Fitting an antibody to a charged helical surface

This site mixes small, nonpolar alanines with long, charged arginines and scattered acidic groups. A binder must cover the nonpolar patches while leaving each charge with either a partner or access to water. The target is an HTH crp-type domain-containing protein from Ktedonobacterales, and the binder is an antibody Fv.

Target sequence: MANDTKEWLTQEEVANDMGVDVDKVRALVNALSRAGVVKTQRNPLDQRYVLIHKDSVSTIRNALGIAS

Starting design: VH: EVQLVESGGVLVKPGGSLKLSCAASGFTFSTYVMSWVRQTPEKRLEWVATISLDGSKTYYTDDVKGRFTVSRDNARNNLFLQMSHLRSEDTGIYYCSREDPTSGSEFWGRGTTLTVSS VL: DIQMTQSPTSLSVSVGETVTITCRISENFYNYVAWYQQKEGKSPQLLVYATSSLADGVPSRFSGSGSGTQYSLKINSLQSEDFGNYYCQHQGLDTDTFGGGTKVEIK

Predicted structure:
């Protein structure tokens, strides 16, 4: 239950879920965040990267061209 | 055909103000992040500003914060750069560019030349 | 702020030579860098995006590579139309940075 409802995901977690290279997710998330189409916040453990809100995962999946 | 046409660059004295425009055509303007990039007389490229799809997020290089404002009119396919307190270091060719999430700055305009000189 | 160091600053080369241009990035945000070519009197044009992907219409003699803090653009068998300025770009979380440029002159 808690794992299924995790609100904020790391870029590694998103990449693992989607079976893609994390660098591909990092570049795409950076661009989509600048576009204002994904919800993100700075990762408090590593300020170089953002965490991705669970509601934005489908947007990233669609941008990667991966069926859900 | 994708086109980006910048305009408004002129000779301005230091301390002056100026608004640059970029007219976009040939694509759905409101679905692209847009940027301003300038090129100095020494041929260096310097990023100036970036604006999100709906204009709600704006980003600026430190040198221009508080002096420049990027904005967009999605109904008229225009990008703007309002500049104030101009300095000689602001002299250059100002390009607008269309950003693509996967390809970066794929399309650039022809540029408009701003000269800030006494 | 991200610092990008592009080298060399200039090259004077003959047609048919292989050229390599390097960018070093002070911090690693992600493994993607773009490369641009600017011919005299023209605006910059995208050559390479996502480190190694060629933009549409770019000849295969161009290639990009790199990871971490070091990235390269290679021109195999340089042609007379390849002279001009070359720039790398790294897009950070809330800033963009360009390299200082490399002027490629044909002997």
């Amino acid at each position: 239950m808690a794992n299924d409802t995790k609100e904020w995901l790391t870029q590694e977690e998103v990449a693992n879920d989607m079976g893609v290279d994390v660098d591909k997710v990092r570049a795409l998330v950076n661009a989509l965040s600048r576009a204002g189409v994904v919800k993100t916040q700075r990762n408090p453990l590593d300020q170089r990267y953002v965490l991705i809100h669970k509601d934005s995962v489908s947007t990233i999946r669609n941008a990667l061209g991966i069926a859900s | 055909e994708v086109q980006l046409v910048e305009s408004g660059g002129v000779l301005v004295k230091p301390g002056g103000s100026l608004k640059l425009s970029c007219a976009a055509s040939g694509f759905t303007f409101s679905t692209y992040v847009m940027s301003w990039v300038r090129q100095t007389p020494e041929k260096r490229l310097e990023w100036v500003a970036t604006i999100s799809l709906d204009g709600s997020k704006t980003y600026y290089t430190d040198d221009v914060k508080g002096r420049f404002t990027v904005s967009r009119d999605n109904a008229r396919n225009n990008l703007f750069l309002q500049m104030s307190h101009l300095r000689s270091e602001d002299t250059g060719i100002y390009y607008c560019s269309r950003e693509d999430p996967t390809s970066g700055s794929e399309f650039w305009g022809r540029g408009t030349t701003l000269t800030v000189s006494s | 702020d991200i610092q990008m160091t592009q080298s060399p600053t200039s090259l004077s080369v003959s047609v048919g030579e292989t050229v390599t241009i390097t960018c070093r990035i002070s911090e690693n945000f992600y493994n993607y860098v773009a490369w641009y070519q600017q011919k005299e009197g023209k605006s910059p044009q995208l050559l390479v995006y996502a480190t190694s992907s060629l933009a549409d219409g770019v000849p295969s003699r161009f290639s990009g590579s790199g990871s971490g803090t070091q990235y390269s653009l290679k021109i195999n068998s340089l042609q007379s139309e390849d002279f001009g300025n070359y720039y790398c770009q790294h897009q950070g979380l809330d800033t963009d940075t360009f390299g200082g440029g490399t002027k490629v002159e044909i002997k």

Heavy- and light-chain residues carry the prefixes H: and L:, while target residues have none. Numbering is sequential along each chain, with no antibody scheme applied. All structures and binding effects here are computed, and only experiments could confirm them. Each round alters the running best, initially the starting design, and is compared with it.

1. What does H:Val33Glu/L:Asn31Lys do? The valine in CDR-H1 packs against Ala35, and the asparagine in CDR-L1 hydrogen-bonds to Asp23. The pair is predicted to destabilize the complex greatly. No reliable binding arrangement emerges. Burying a carboxylate against alanine could be costly, but the two changes cannot be judged separately.

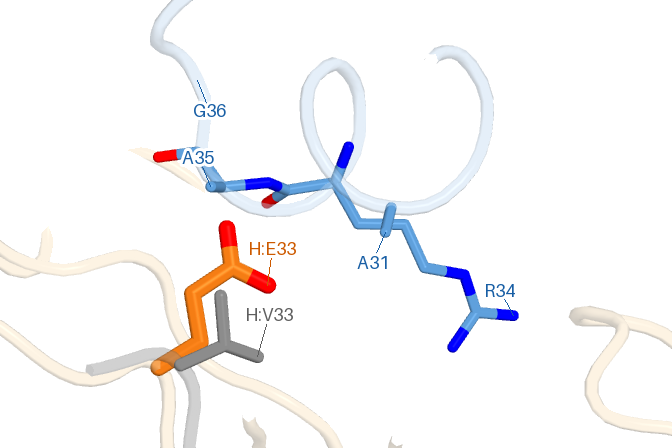
H:Val33Glu, overlaid on the earlier pose near Ala31, Arg34, Ala35 and Gly36, with the old side chain gray, the new one orange and target residues blue. Each close-up shows one of several predicted models, with close polar atoms joined by dashes; a bond that most other predictions lack is treated as absent in the text.

2. How does H:Leu53Ala/L:Phe29Leu fare? The CDR-H2 leucine rests on Ala35 and shares a backbone hydrogen bond with it, while the CDR-L1 phenylalanine lies against Arg48. This variant is a much poorer predicted binder. Its placement is uncertain, though shrinking both side chains plausibly removes useful nonpolar surface.

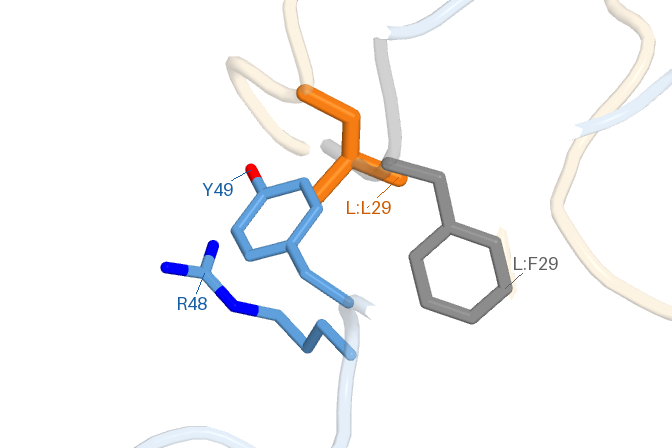
L:Phe29Leu beside Arg48 and Tyr49.

3. What about H:Leu53Phe/L:Phe29Tyr, at the same contacts with Ala35 and Arg48? The variant comes out behind in the prediction. It has no dependable pose, so contacts cannot show whether the bulkier ring, the added hydroxyl or both are responsible.

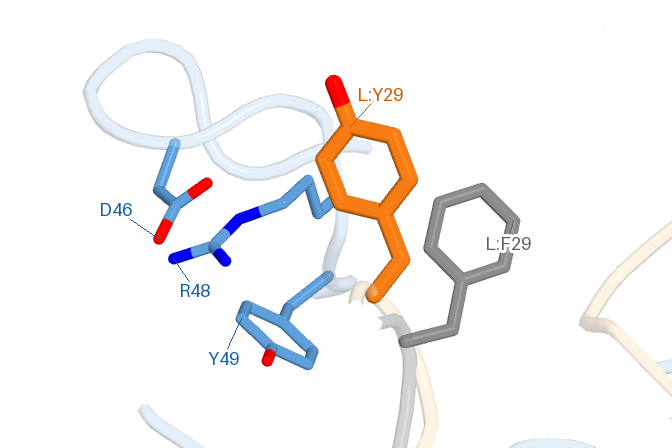
L:Phe29Tyr, overlaid on the earlier pose near Asp46, Arg48 and Tyr49.

4. What follows from H:Tyr59Gln/L:Gln91Asp? Both original residues pack against Arg34, and the CDR-L3 glutamine also makes a backbone hydrogen bond to Asn30. The pair is predicted to impair binding. L:Asp91 forms a salt bridge with Arg34 and H:Lys57 gains a hydrogen bond to Ser33, but H:Gln59 only grazes the arginine. The new charge pair may not repay the lost packing and Asn30 bond.

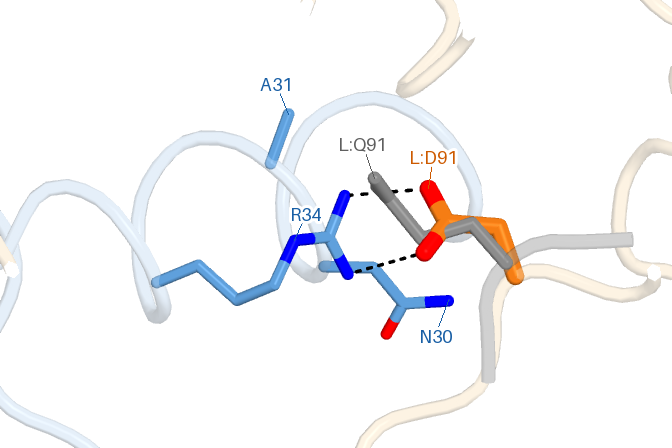
L:Gln91Asp with Asn30, Ala31 and Arg34.

5. What is the effect of L:Asp96Gly, at a CDR-L3 residue that forms a salt bridge with Arg34? It is predicted to destabilize the complex. Glycine makes no lasting contact, and L:Leu93 comes away from Arg42 and Val50, although H:Tyr59 gains a hydrogen bond to the Ser33 backbone. The aspartate probably both pairs with the arginine and steadies its own loop.

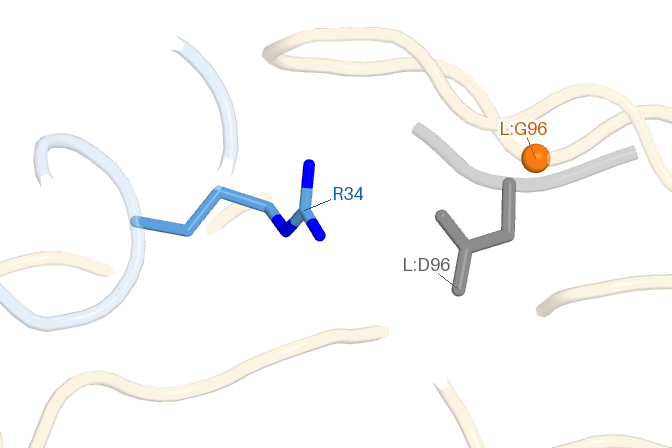
L:Asp96Gly next to Arg34.

6. Where does H:Val33Gln/L:Leu93Thr land? The valine covers Ala35, and the leucine lies against Arg42 and Val50. The variant falls far behind in the prediction. The model cannot place it with confidence. Both changes put polar groups where hydrocarbon met the target, a possible cost at either site.

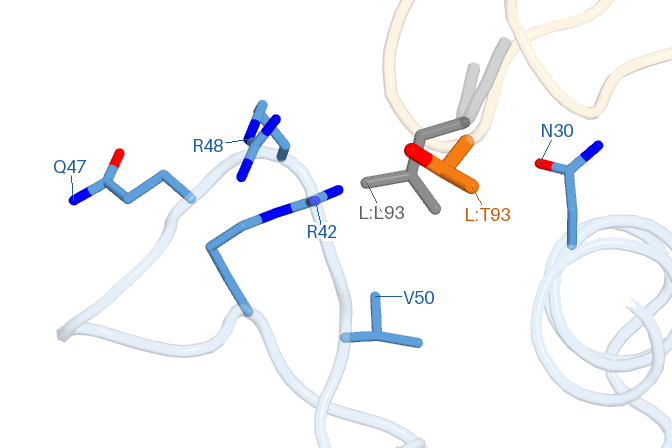
L:Leu93Thr among Asn30, Arg42, Gln47, Arg48 and Val50.

7. How does L:Asp94Ala compare, given the aspartate's salt bridge with Arg42? It is a poorer predicted binder. Alanine holds no steady contact, and the bridge from L:Asp96 to Arg34 disappears too. As in round 5, removing one acid disturbs a neighbor, suggesting that this stretch of CDR-L3 works as a unit.

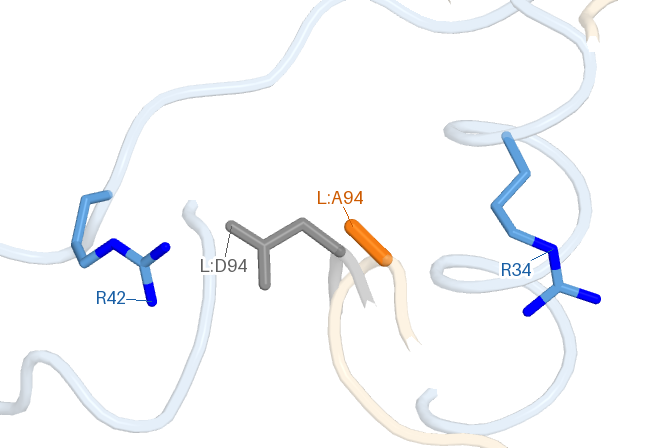
L:Asp94Ala with Arg34 and Arg42.

8. What happens with H:Gly104Leu, at a CDR-H3 position with no stable target contact? The change is predicted to improve binding. The leucine only brushes Ala31, but H:Pro101 now also packs against Ala35. The benefit may be partly indirect, with leucine restricting a flexible loop and seating it on the nonpolar helix face. This becomes the running best.

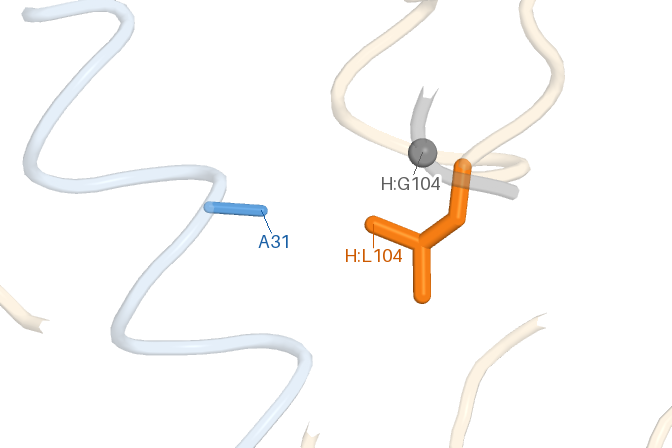
H:Gly104Leu near Ala31, with the previous binder overlaid on the new pose.

9. What does H:Leu104Ile/L:Tyr32Leu bring? The leucine lightly touches Ala31, and the CDR-L1 tyrosine packs against Ala27. The pair comes out behind in the prediction. H:Ile104 reaches Leu28 and L:Leu32 meets Arg26 and Ala27, but L:Gln91 loses its backbone hydrogen bond to Asn30. Either reshaped side chain could shift the fit enough to offset the new packing.

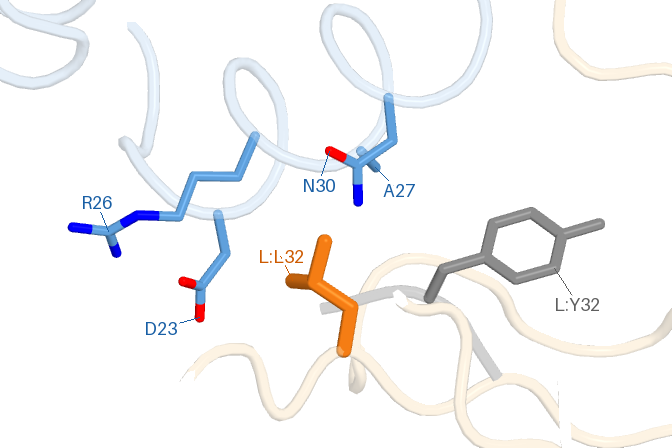
L:Tyr32Leu with Asp23, Arg26, Ala27 and Asn30.

10. How does the complex respond to L:Asn31Lys/L:Gly92Ser? The asparagine now only skims Asp23, while the glycine backbone hydrogen-bonds to Arg34. The changes are predicted to impair binding. Lysine packs against Asp23 without a salt bridge, the serine backbone bonds to Asn30, and L:Tyr30 reaches Ala27. Meanwhile H:Pro101 leaves Leu32 and Ala35, and H:Thr102 leaves Ala63, so light-chain adjustments may come at the expense of CDR-H3.

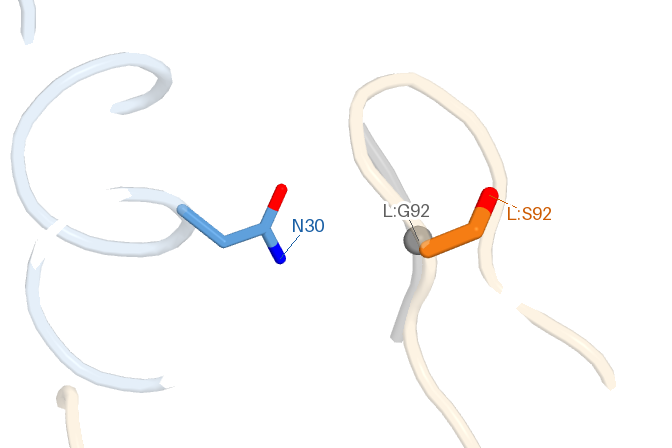
L:Gly92Ser beside Asn30.

11. What comes of L:Phe29Asn, where the ring now packs against Arg48 and Tyr49? The variant is a poorer predicted binder. Asparagine makes only glancing contact with these residues and Arg26, and CDR-H3 loses packing on Ala35 and Ala63. A small amide probably cannot supply the broad face that suits arginine and tyrosine neighbors.

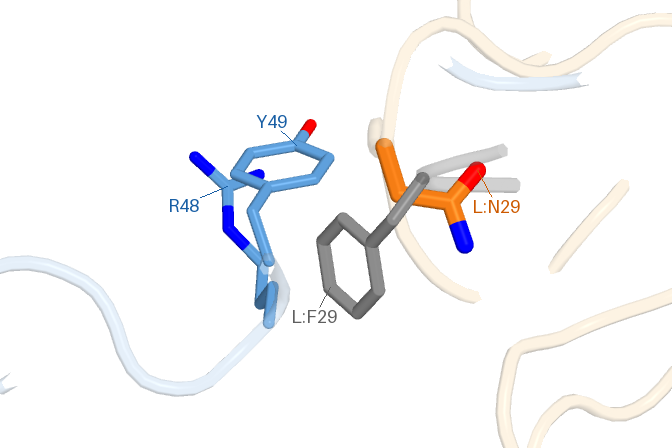
L:Phe29Asn facing Arg48 and Tyr49.

12. And L:Tyr30Asn, at the adjacent ring that rests on Tyr49? It is predicted to destabilize the complex greatly. The asparagine sits loosely among Arg26, Arg48, Tyr49 and Val50, and H:Pro101 slips off Ala35. In this setting, aromatic packing seems to be lost with no firm interaction in return.

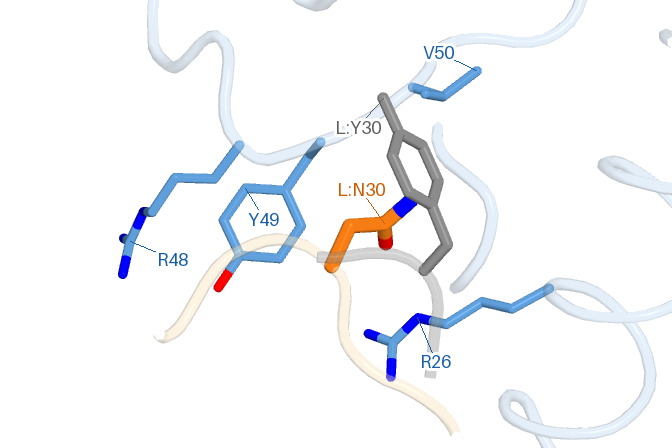
L:Tyr30Asn near Arg26, Arg48, Tyr49 and Val50, with the previous binder overlaid on the new pose.

13. How does H:Pro101Met perform, where proline covers Ala31, Leu32 and Ala35? It comes out behind in the prediction. Methionine keeps Ala31 and Leu32 but misses Ala35, and H:Thr102 loses Ala63, though L:Tyr30 gains a hydrogen bond to Asn30. Proline's compact, rigid ring likely shapes the loop in a way that a flexible chain does not.

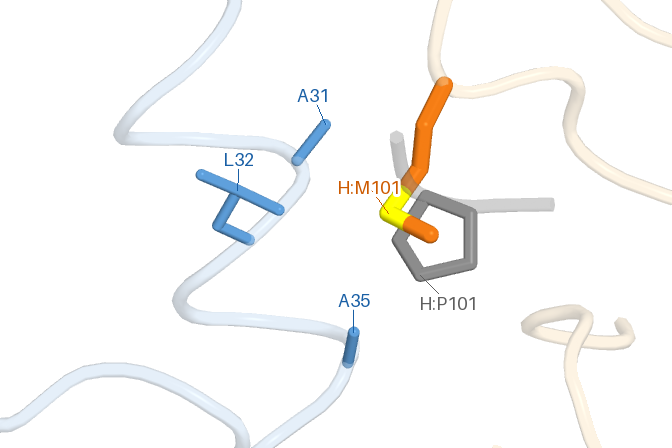
H:Pro101Met against Ala31, Leu32 and Ala35.

14. What results from H:Tyr59Phe/L:Asp94Tyr? The tyrosine packs against Arg34, and the aspartate pairs with Arg42. This is a much poorer predicted binder. H:Phe59 scarcely reaches Arg34, L:Tyr94 offers Arg42 packing in place of a salt bridge, and CDR-H3 loses contact with Ala35 and Ala63. Losing the charge pair fits round 7, although the missing hydroxyl may also matter.

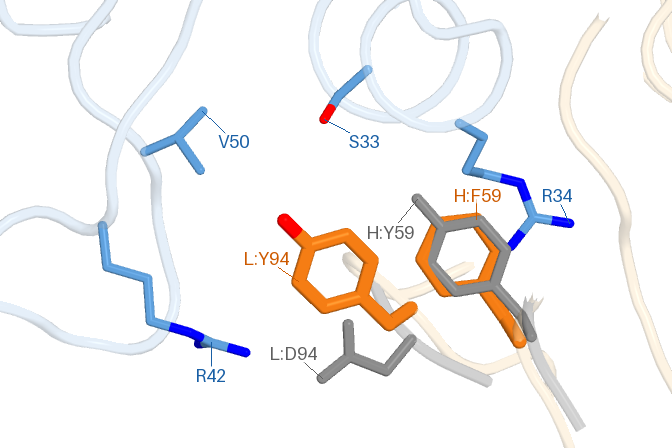
L:Asp94Tyr and H:Tyr59Phe with Ser33, Arg34, Arg42 and Val50.

15. What does H:Glu99Thr/L:Tyr30Asn do? The CDR-H3 glutamate just touches Ala31, and the tyrosine rests on Tyr49. The pair is predicted to stabilize the complex. Threonine makes no persistent contact, but L:Asn30 now hydrogen-bonds to Arg26 and packs against it and Tyr49. L:Tyr32 gains Asp23, while L:Gln91 gives up its bond to the target's Asn30. Since L:Tyr30Asn alone does badly in round 12, removing the acid near the nonpolar helix face may allow a fit that suits the amide. H:Glu99Thr is not tested alone, and both changes enter the running best.

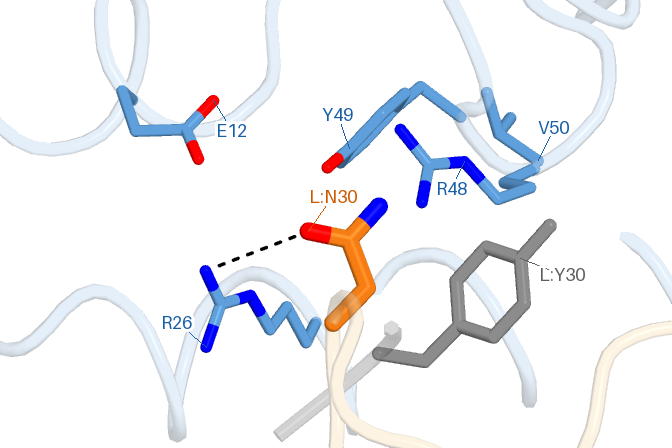
L:Tyr30Asn near Glu12, Arg26, Arg48, Tyr49 and Val50, with the previous binder overlaid on the new pose.

16. How does L:Phe29Val fare at the contact with Arg48 and Tyr49? It is predicted to impair binding severely. Valine hardly reaches them or Arg26. L:Gln91 and L:Thr95 gain contacts with Arg34, but CDR-H3 loses packing on Ala27, Ala35 and Ala63. Together with round 11, this suggests that the position needs the ring's size and flatness, and that nonpolar character alone is insufficient.

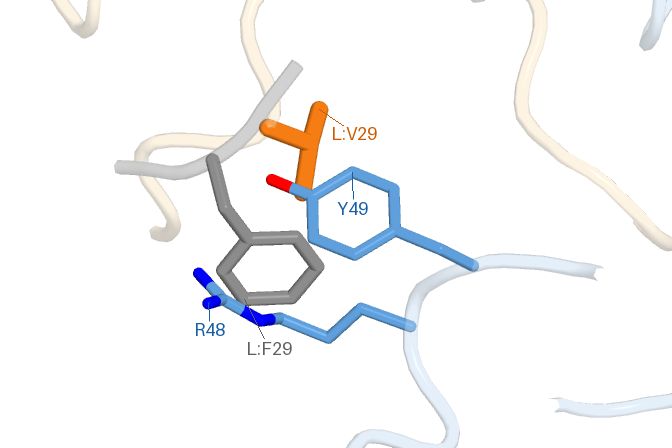
L:Phe29Val near Arg48 and Tyr49, with the previous binder overlaid on the new pose.

17. What is the effect of L:Tyr49Asp/L:Asp96Trp? This framework tyrosine has no regular target contact, whereas the aspartate pairs with Arg34. The variant comes out far behind in the prediction. No trustworthy pose is found. Loss of the salt bridge is a plausible cause, as in round 5, but the bulky indole or the new framework charge could contribute.

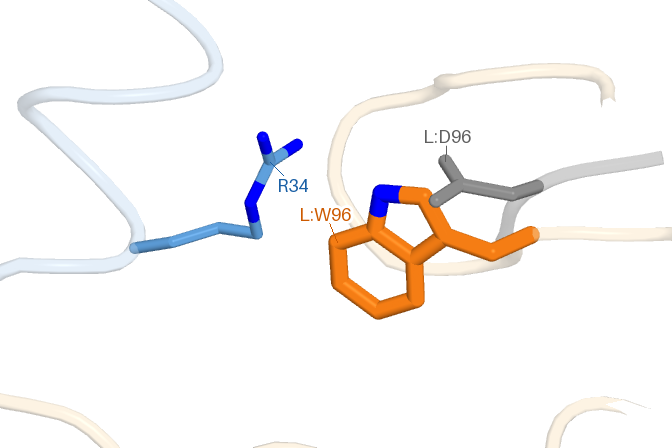
L:Asp96Trp beside Arg34.

18. What follows from H:Ser52Gln/L:Ala50Gln? The serine sits against Ala35, and the CDR-L2 alanine against Lys24. The pair is predicted to destabilize the complex greatly. Its binding geometry is unresolved, but longer side chains could crowd either close contact.

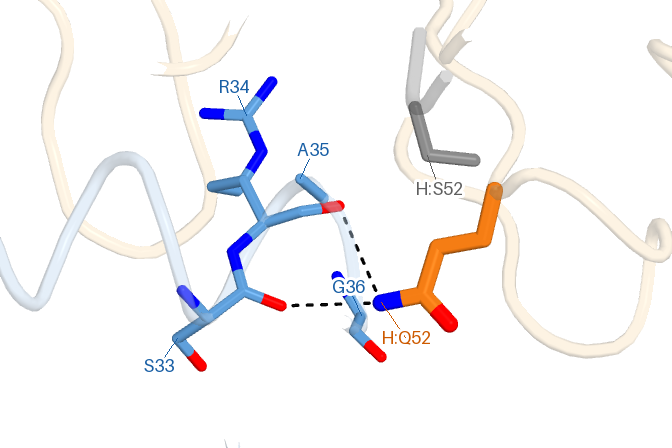
H:Ser52Gln with Ser33, Arg34, Ala35 and Gly36.

The overall best is the round 15 design, which carries H:Glu99Thr/H:Gly104Leu/L:Tyr30Asn. It is a far better predicted binder than the starting design, and its interface is modelled with confidence.

Final design: VH: EVQLVESGGVLVKPGGSLKLSCAASGFTFSTYVMSWVRQTPEKRLEWVATISLDGSKTYYTDDVKGRFTVSRDNARNNLFLQMSHLRSEDTGIYYCSRTDPTSLSEFWGRGTTLTVSS VL: DIQMTQSPTSLSVSVGETVTITCRISENFNNYVAWYQQKEGKSPQLLVYATSSLADGVPSRFSGSGSGTQYSLKINSLQSEDFGNYYCQHQGLDTDTFGGGTKVEIK

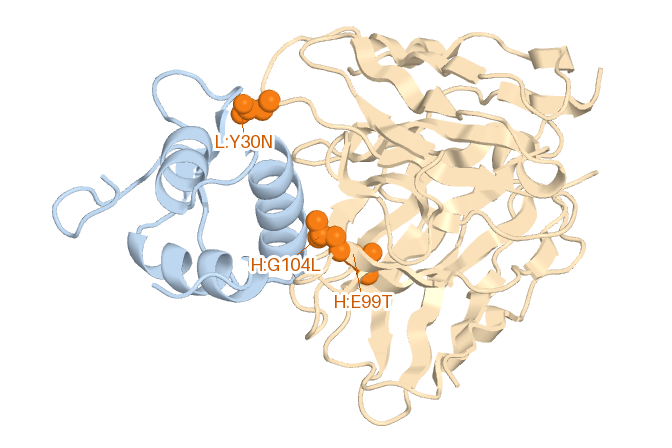
The whole final complex, with the target pale blue, the binder pale orange and side chains that differ from the start as orange spheres.

What does this target want from a binder? On the helix face from Ala27 to Ala35, the predictions favor close nonpolar packing: a rigid proline at H:101 over Ala31, Leu32 and Ala35, and a leucine at H:104, which finally rests on Ala27 and Leu28. H:Val33, H:Ser52 and H:Leu53 enclose Ala35, though they are tested only in paired changes.

At the arginines, the predictions favor aspartates at L:94 and L:96 for Arg42 and Arg34, and phenylalanine at L:29 against Arg48 and Tyr49. L:Leu93, H:Tyr59 and the L:Gly92 backbone support this region. Asparagine at L:30 offers Arg26 a hydrogen bond, but is favored only alongside H:Glu99Thr.

The predictions argue against removing either CDR-L3 acid or shrinking L:Phe29 and, less directly, against placing long polar side chains around Ala35. They also favor keeping CDR-H3 seated on Ala35 and Ala63, since several variants that gain a contact elsewhere lose this packing and come out behind.